# Mutating a minibinder against a GHMP kinase domain protein

The starting design is a 74-residue minibinder that lies against its target mainly through two strands. The target is a GHMP kinase C-terminal domain-containing protein from unclassified Candidatus Rokubacteria. All structures and binding outcomes here are computed predictions, not laboratory measurements.

Target sequence: MAVPPETDVKALKRRVAPRLLAIDGVTGLGTPGGVLVVYLENDSAVLRREVDAALRAEGVPETHVVVTGEFKAQ

Starting binder sequence: MSKSRRVRLQGQDVGVELEVYKDKKINRSNGYFAYPPDPNGLLRIPDEDDPDDYIYLKLSPEAARKLRRILKSL

The two are predicted to dock like this:
Amino acid sequence: MAVPPETDVKALKRRVAPRLLAIDGVTGLGTPGGVLVVYLENDSAVLRREVDAALRAEGVPETHVVVTGEFKAQ
Amino acid sequence: MSKSRRVRLQGQDVGVELEVYKDKKINRSNGYFAYPPDPNGLLRIPDEDDPDDYIYLKLSPEAARKLRRILKSL
Repeated sequence: MAVPPETDVKALKRRVAPRLLAIDGVTGLGTPGGVLVVYLENDSAVLRREVDAALRAEGVPETHVVVTGEFKAQ
Repeated sequence: MSKSRRVRLQGQDVGVELEVYKDKKINRSNGYFAYPPDPNGLLRIPDEDDPDDYIYLKLSPEAARKLRRILKSL
């Protein structure tokens, strides 16, 4: 394999976090239910493509997202 | 005794309740401490599914400002 994916999803999250969190519109990153999930400010095709590209660059073939909006303090 | 204040960080379907302490420690309501937000508003908070791991949340500018005000008031 040219670029094998991380087998430990938490280690994968830690590795990809700098790239993903640098994307404007990404609001977070977690592993609910053992699945790497990228939190998005909005459901934008441009934002989705940027996230997809970043994950492919990190060797992650599947993209899982949740649209959260901005996190506001209450 | 440390003073604290409760803050809810709320997106659309994802929310987290935190306790914010005067020494800039932030405790998730489940008793685990998060790191203070970095200059860009990034929080690393304990994952409620795995306390040895974190989720990452980027705060809105408004949320970061409110947390700063709460910290000053403690």

Binder strand 1 makes backbone hydrogen bonds to target K72 and Q74, while strand 6 pairs with target T27 and L29. Binder V14 and L57 rest against target F71, and binder D50 and D53 face a target helix bearing K10, K13 and R14. Each design below mutates the template, meaning the best binder so far.

## 1. D53K

The D53K variant is predicted to bind the target worse than the template. On strand 6, binder D53 forms salt bridges with target K13 and R14. Lysine loses both and keeps only the packing against target K10. A positive charge probably sits poorly beside this basic patch, and the mutation is dropped.

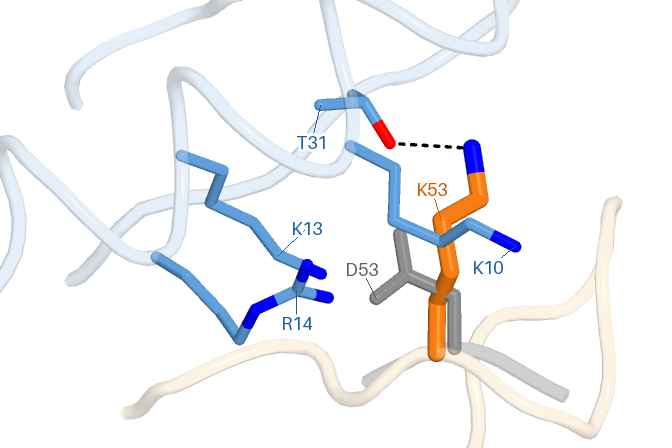
D53K beside target K10, K13, R14 and T31, with the old side chain in gray, the new one in orange and target residues in blue. Each close-up shows one of several predicted models, with close polar atoms joined by dashes; the discussion ignores those that don't recur across predictions.

## 2. L9I

For the L9I variant, the modelled interface binds better. Binder L9, on strand 1, rests on target A73; isoleucine keeps that contact and also reaches target F71. Branching closer to the backbone suits a strand and may bring the side chain snugly against the ring. This design becomes the template.

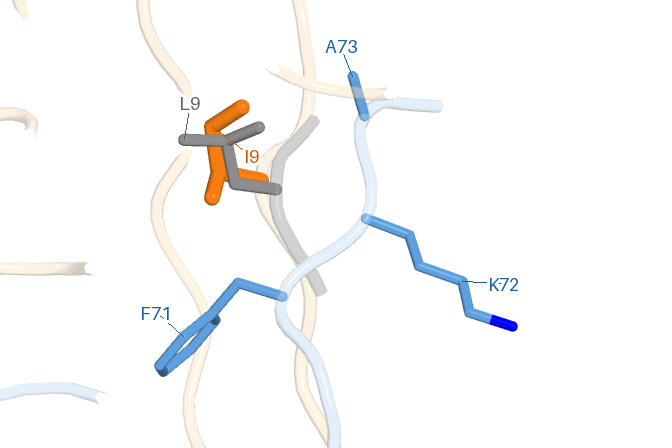
L9I with target F71, K72 and A73.

## 3. R8N

As for R8N, it is expected to bind much like the template. Binder R8, on strand 1, packs against target Q74 and shares a backbone hydrogen bond with it. Asparagine gives up the packing but keeps the bond, suggesting that the backbone matters more here. The template keeps R8.

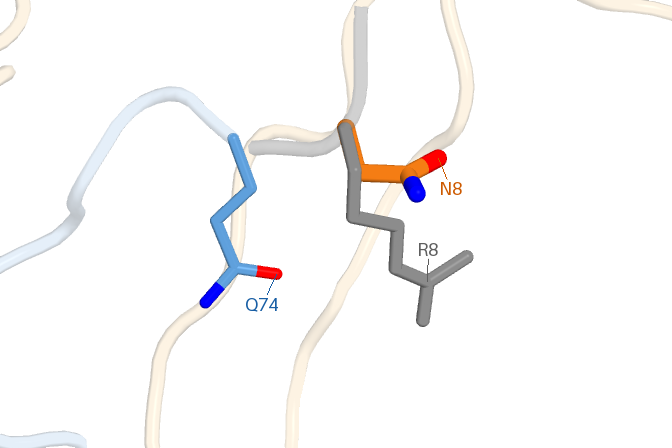
R8N next to target Q74.

## 4. R8V+L59F

Per the model, R8V+L59F probably impairs recognition of the target severely. In the template, binder R8 pairs with target Q74, and binder L59, in the loop after strand 6, only grazes target F71. The variant cannot be placed reliably on the target, so its contacts offer no explanation. Neither mutation can be blamed alone, and both are dropped.

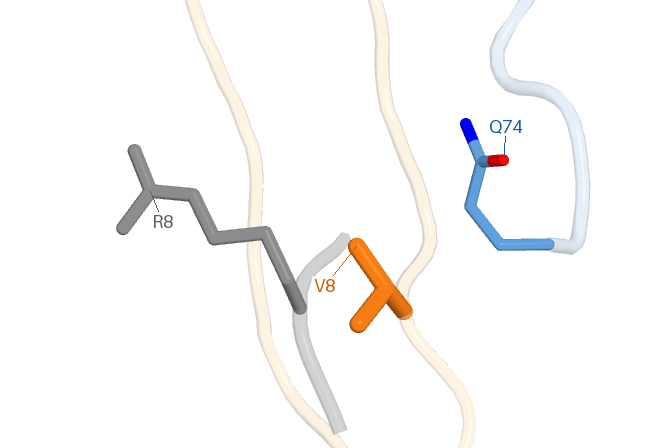
The R8V mutation, shown with target Q74.

## 5. G11H+K58Q

With G11H+K58Q in place, predicted binding is far weaker than for the template. Binder G11 lies in a loop that skims target T68, E70 and F71. Binder K58, on strand 6, hydrogen-bonds to the backbone of target L21, I23 and V26.

No dependable arrangement emerges for the variant. Histidine might strain a loop suited to glycine, or glutamine might fit the lysine's site poorly, but the pair does not separate these possibilities. The template stands.

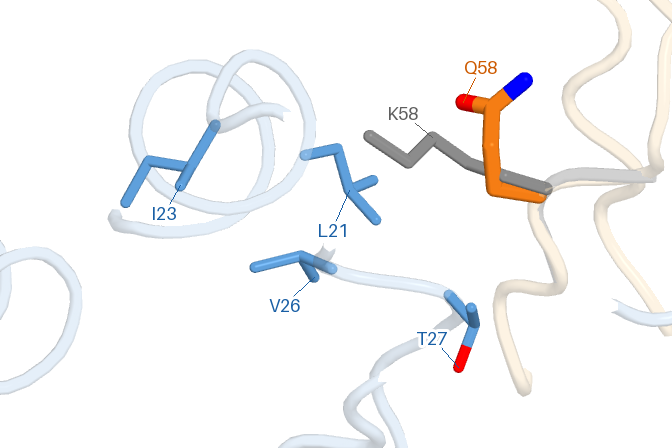
The K58Q mutation, shown with target L21, I23, V26 and T27.

## 6. V14I+K66L

The V14I+K66L variant comes out about level with the template in predicted binding. At binder loop position 14, isoleucine keeps valine's contacts with target Y39 and F71 but loses target T68. In binder helix 1, K66 packs against target A73, which leucine only brushes. These losses appear tolerable, but neither mutation is carried forward.

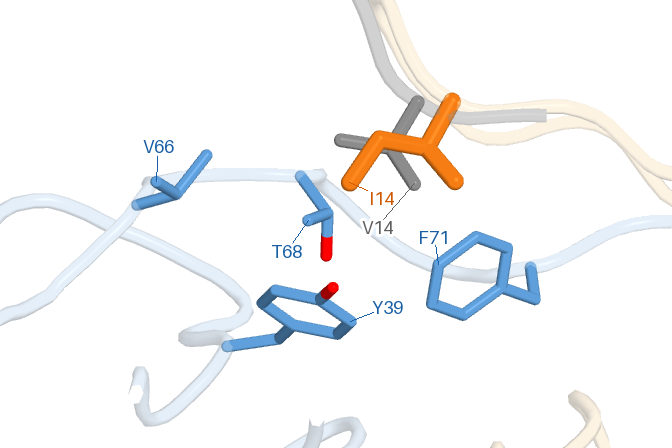
V14I among target Y39, V66, T68 and F71.

## 7. K25L+I55T

For K25L+I55T, the computed interface binds better. Binder position 25, on strand 3, has no lasting contact with the target as either residue. On strand 6, binder I55 packs against target G30, whereas threonine only lightly meets target K13, L29, G30 and Y39. Binder D53 also loses its salt bridge to target R14.

These contacts do not explain the gain. Both mutations enter the template.

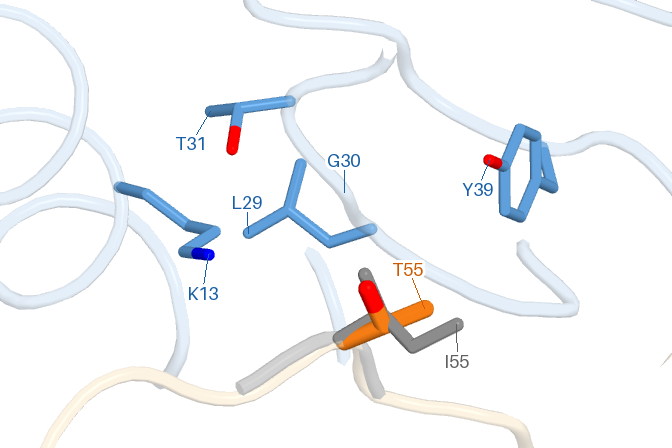
I55T near target K13, L29, G30, T31 and Y39.

## 8. Y54S+S60E

Turning to Y54S+S60E, the binder is predicted to hold the target about as well as before. On strand 6, serine preserves the backbone hydrogen bond from binder position 54 to target K13, which needs no aromatic ring. At binder loop position 60, glutamate keeps the backbone pairing with target F71 but loses serine's additional hydrogen bond to it. It adds packing against target K72 while bringing a like charge near target E70.

Elsewhere, binder K58 gains contact with target V26, binder Y56 loses contact with target K13, and binder K66 loses a hydrogen bond to target A73. Gains and losses may cancel, and the template is unchanged.

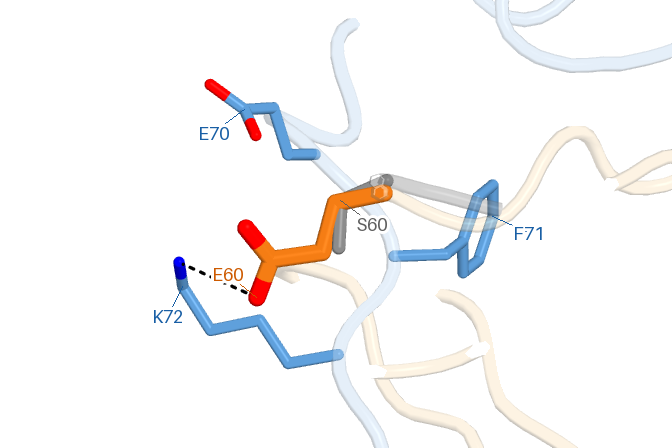
S60E alongside target E70, F71 and K72.

## 9. D53V+L59F

The model suggests that D53V+L59F greatly impairs recognition. Valine at binder position 53 still packs against target K10 but cannot form the salt bridge to target K13. Binder F59, like leucine, hardly meets target F71.

Leaving target K13 without this polar partner may be costly. L59F also appears in design 4, which makes the bulky ring a suspect, although it is never tested alone. Both mutations are discarded.

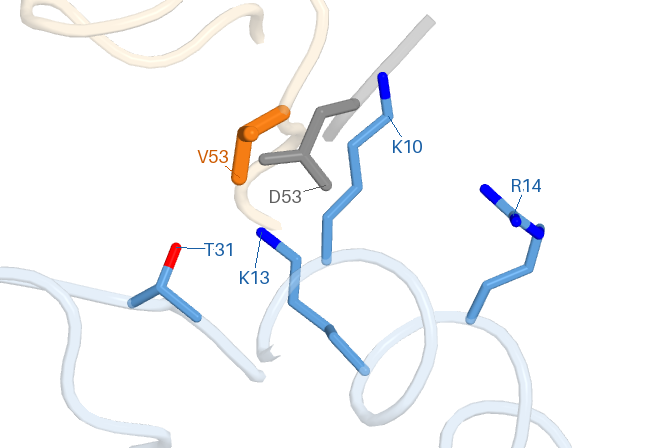
D53V facing target K10, K13, R14 and T31.

## 10. R8K

With R8K in place, computed binding is about the same as for the template. Lysine retains the backbone hydrogen bond to target Q74, as asparagine does, again suggesting that side-chain identity matters little among these residues. Binder R8 stays.

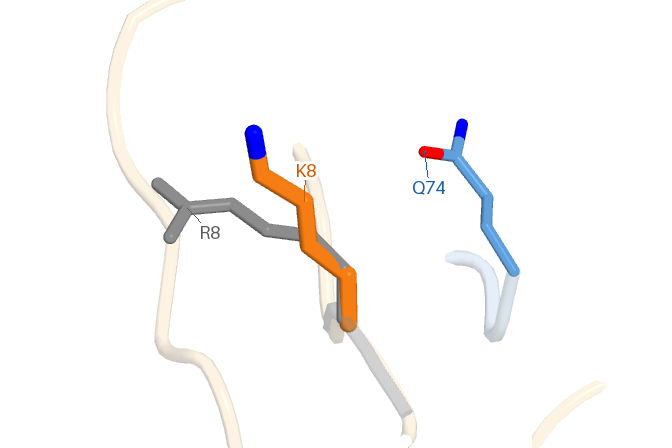
R8K next to target Q74.

## 11. K58E+S60Y

The prediction for K58E+S60Y is much worse binding. In the template, binder K58 and S60 both hydrogen-bond to the target backbone, around target L21 and F71 respectively. The variant has no trustworthy bound structure. Glutamate may be unwelcome near backbone carbonyl oxygens, and tyrosine may crowd the serine's site, but both ideas are inferences. Neither mutation is kept.

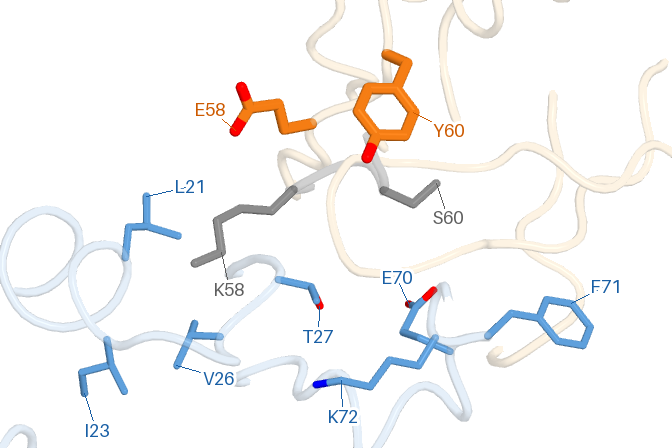
K58E+S60Y with target L21, I23, V26, T27 and E70 through K72.

## 12. D52A+K58N

For D52A+K58N, the modelled interface binds about as well as the template's. Binder loop residue D52 scarcely reaches target R14, while alanine makes a backbone hydrogen bond to it. Binder N58 keeps the pairing with target T27 and the bonds to target L21 and V26, but loses the bond to target I23 and the packing on target L21. Lysine is thus replaceable in this setting, possibly with help from D52A. The template stays.

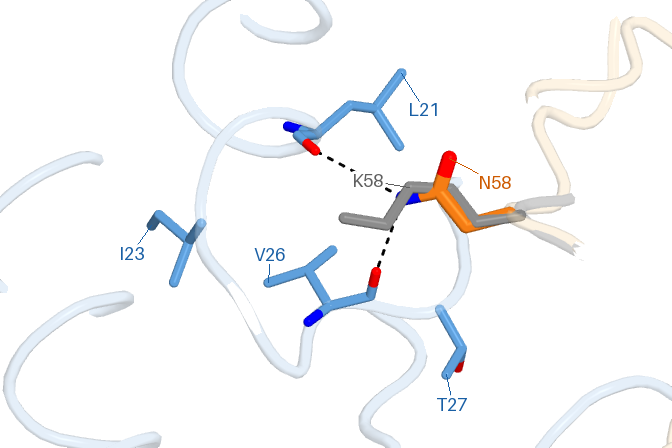
K58N beside target L21, I23, V26 and T27.

## 13. K58M+L59M

In the case of K58M+L59M, expected binding again resembles the template's. Binder M58 loses the side-chain hydrogen bonds and the packing on target L21, yet still pairs with and rests on target T27. Binder M59 remains at the fringe of target F71. The backbone pairing at position 58 may therefore count for more than the lysine's charged tip. Neither mutation is adopted.

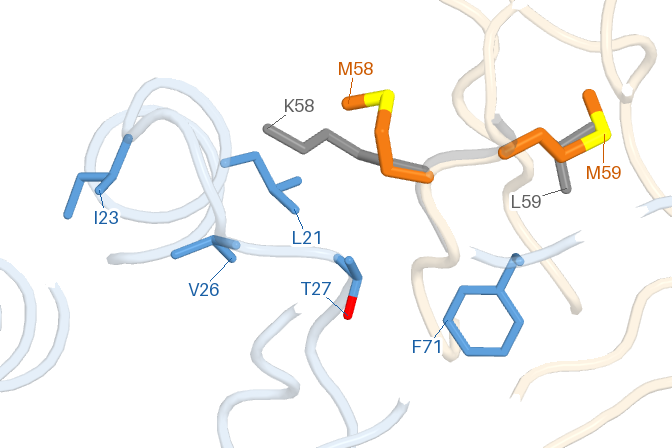
K58M+L59M with target L21, I23, V26, T27 and F71.

## 14. V14L

Per the model, V14L probably leaves recognition intact. Like isoleucine, leucine holds on to target Y39 and F71 and lets go of target T68. Binder Q12 gains contact with target G69, while binder L57 loses target Y39 and binder K66 loses its hydrogen bond to target A73. Position 14 seems to accept several aliphatic shapes, and the template keeps valine.

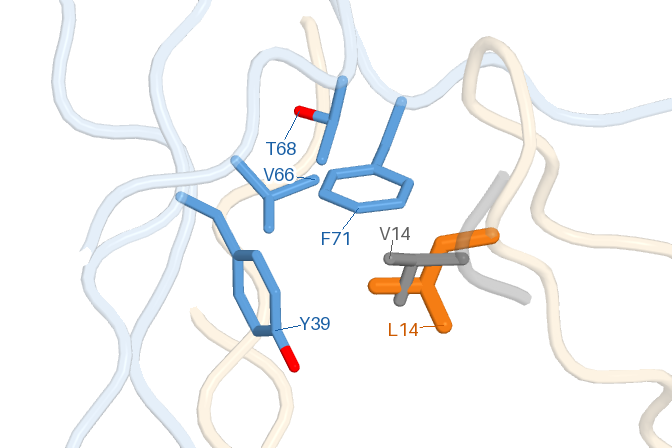
V14L among target Y39, V66, T68 and F71.

## 15. D53N+T55I

With D53N+T55I in place, predicted binding is stronger than for the template. Binder N53 still packs against target K10 and replaces the salt bridge to target K13 with a hydrogen bond. Binder position 55 returns to isoleucine, which now packs against target Y39. Nearby, binder D52 gains a backbone hydrogen bond to target R14, and binder D47 loses a salt bridge to target K13.

Position 53 evidently need not be negative, though the credit cannot be divided between the mutations. This design becomes the template.

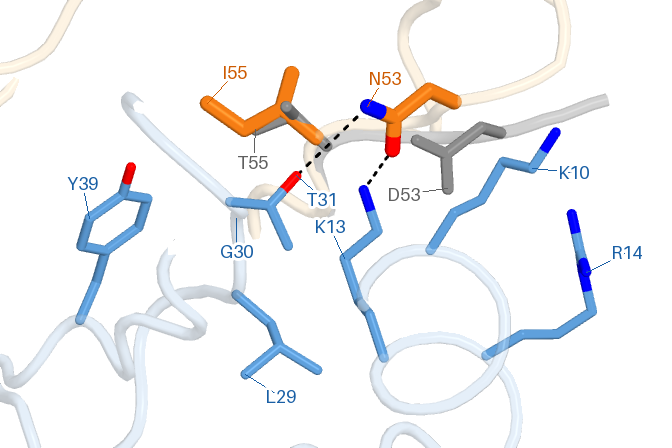
D53N+T55I with target K10, K13, R14, L29 through T31, and Y39.

## 16. L57E+K58V

The L57E+K58V variant is computed to bind far worse. On strand 6, binder L57 lies against target Y39 and F71, next to the hydrogen bonds of binder K58. The model finds no convincing placement for the variant. Burying a charge against those rings is a plausible cause, though valine also removes the lysine's reach. Both mutations are dropped.

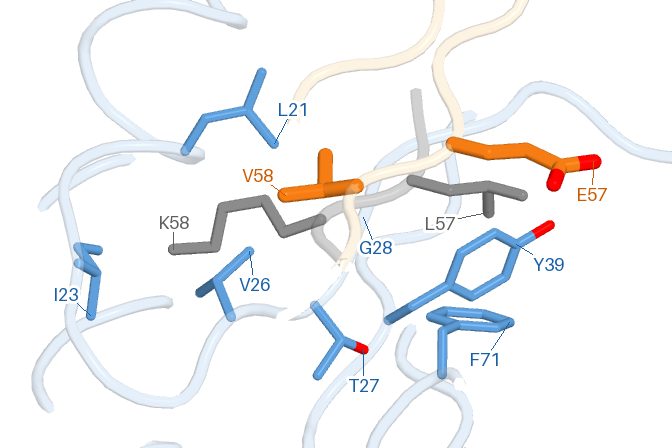
L57E+K58V laid onto the template's pose, with target L21, I23, V26, T27, G28, Y39 and F71.

## 17. E48A+Y56D

For E48A+Y56D, the predicted interface binds worse. Binder loop residue E48 only skirts target T31, P32 and G33, and alanine makes no steady contact. On strand 6, binder Y56 spreads across target K13, A17, L21 and L29. Aspartate keeps the backbone pairing with target L29 and gains a salt bridge to target K13, but packs only on target L21.

Binder D52 and N53 also lose their hydrogen bonds to the target helix, and binder I55 leaves target Y39. The new salt bridge probably cannot repay the loss of the ring, although Y56D is not tested alone. The template stands.

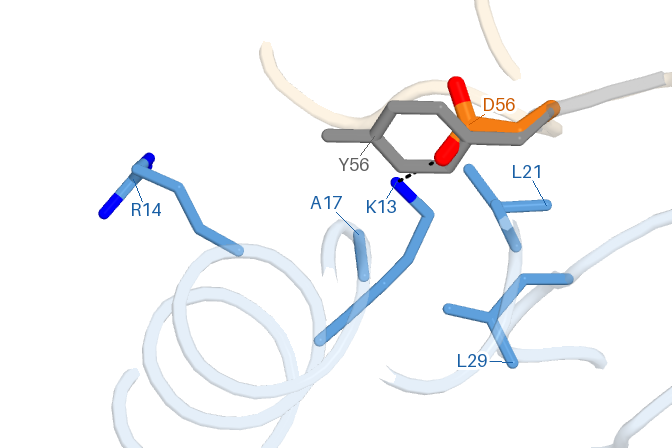
Y56D beside target K13, R14, A17, L21 and L29.

## What this target wants from a binder

Design 15 ranks best overall and is predicted to bind far better than the start. It carries L9I+K25L+D53N, with position 55 back at isoleucine.

Final binder sequence: MSKSRRVRIQGQDVGVELEVYKDKLINRSNGYFAYPPDPNGLLRIPDEDDPDNYIYLKLSPEAARKLRRILKSL

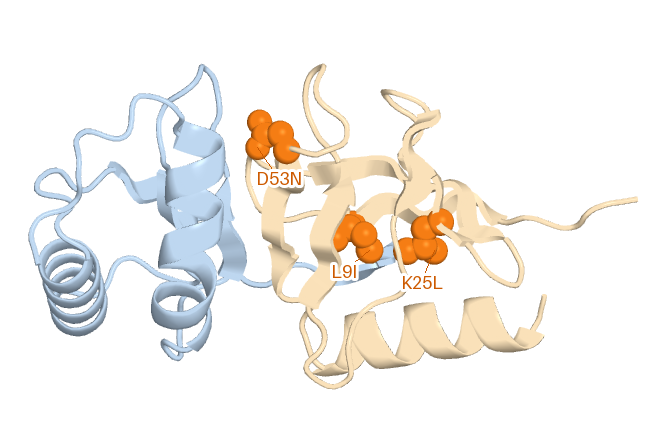
The final complex, with the target in pale blue, the binder in pale orange and side chains that differ from the start as orange spheres.

The predictions favor a binder that pairs backbones along two strands: binder positions 8 and 10 with target Q74 and K72, and binder positions 56 and 58 with target L29 and T27. Around target Y39 and F71, they favor aliphatic side chains at binder positions 9, 14, 55 and 57, with I9 the only gain traced to a single mutation. Against the target helix, they favor a broad ring such as binder Y56 and a hydrogen-bond acceptor at binder position 53. Binder position 8 accepts lysine or asparagine, and position 58 tolerates asparagine or methionine in the pairs tried.

The predictions argue most directly against a positive charge at binder position 53. With less certainty, because the evidence comes from paired mutations, they also discourage acidic residues at binder positions 56 to 58, valine at 53, glutamine or valine at 58, and bulky rings at 11, 59 and 60.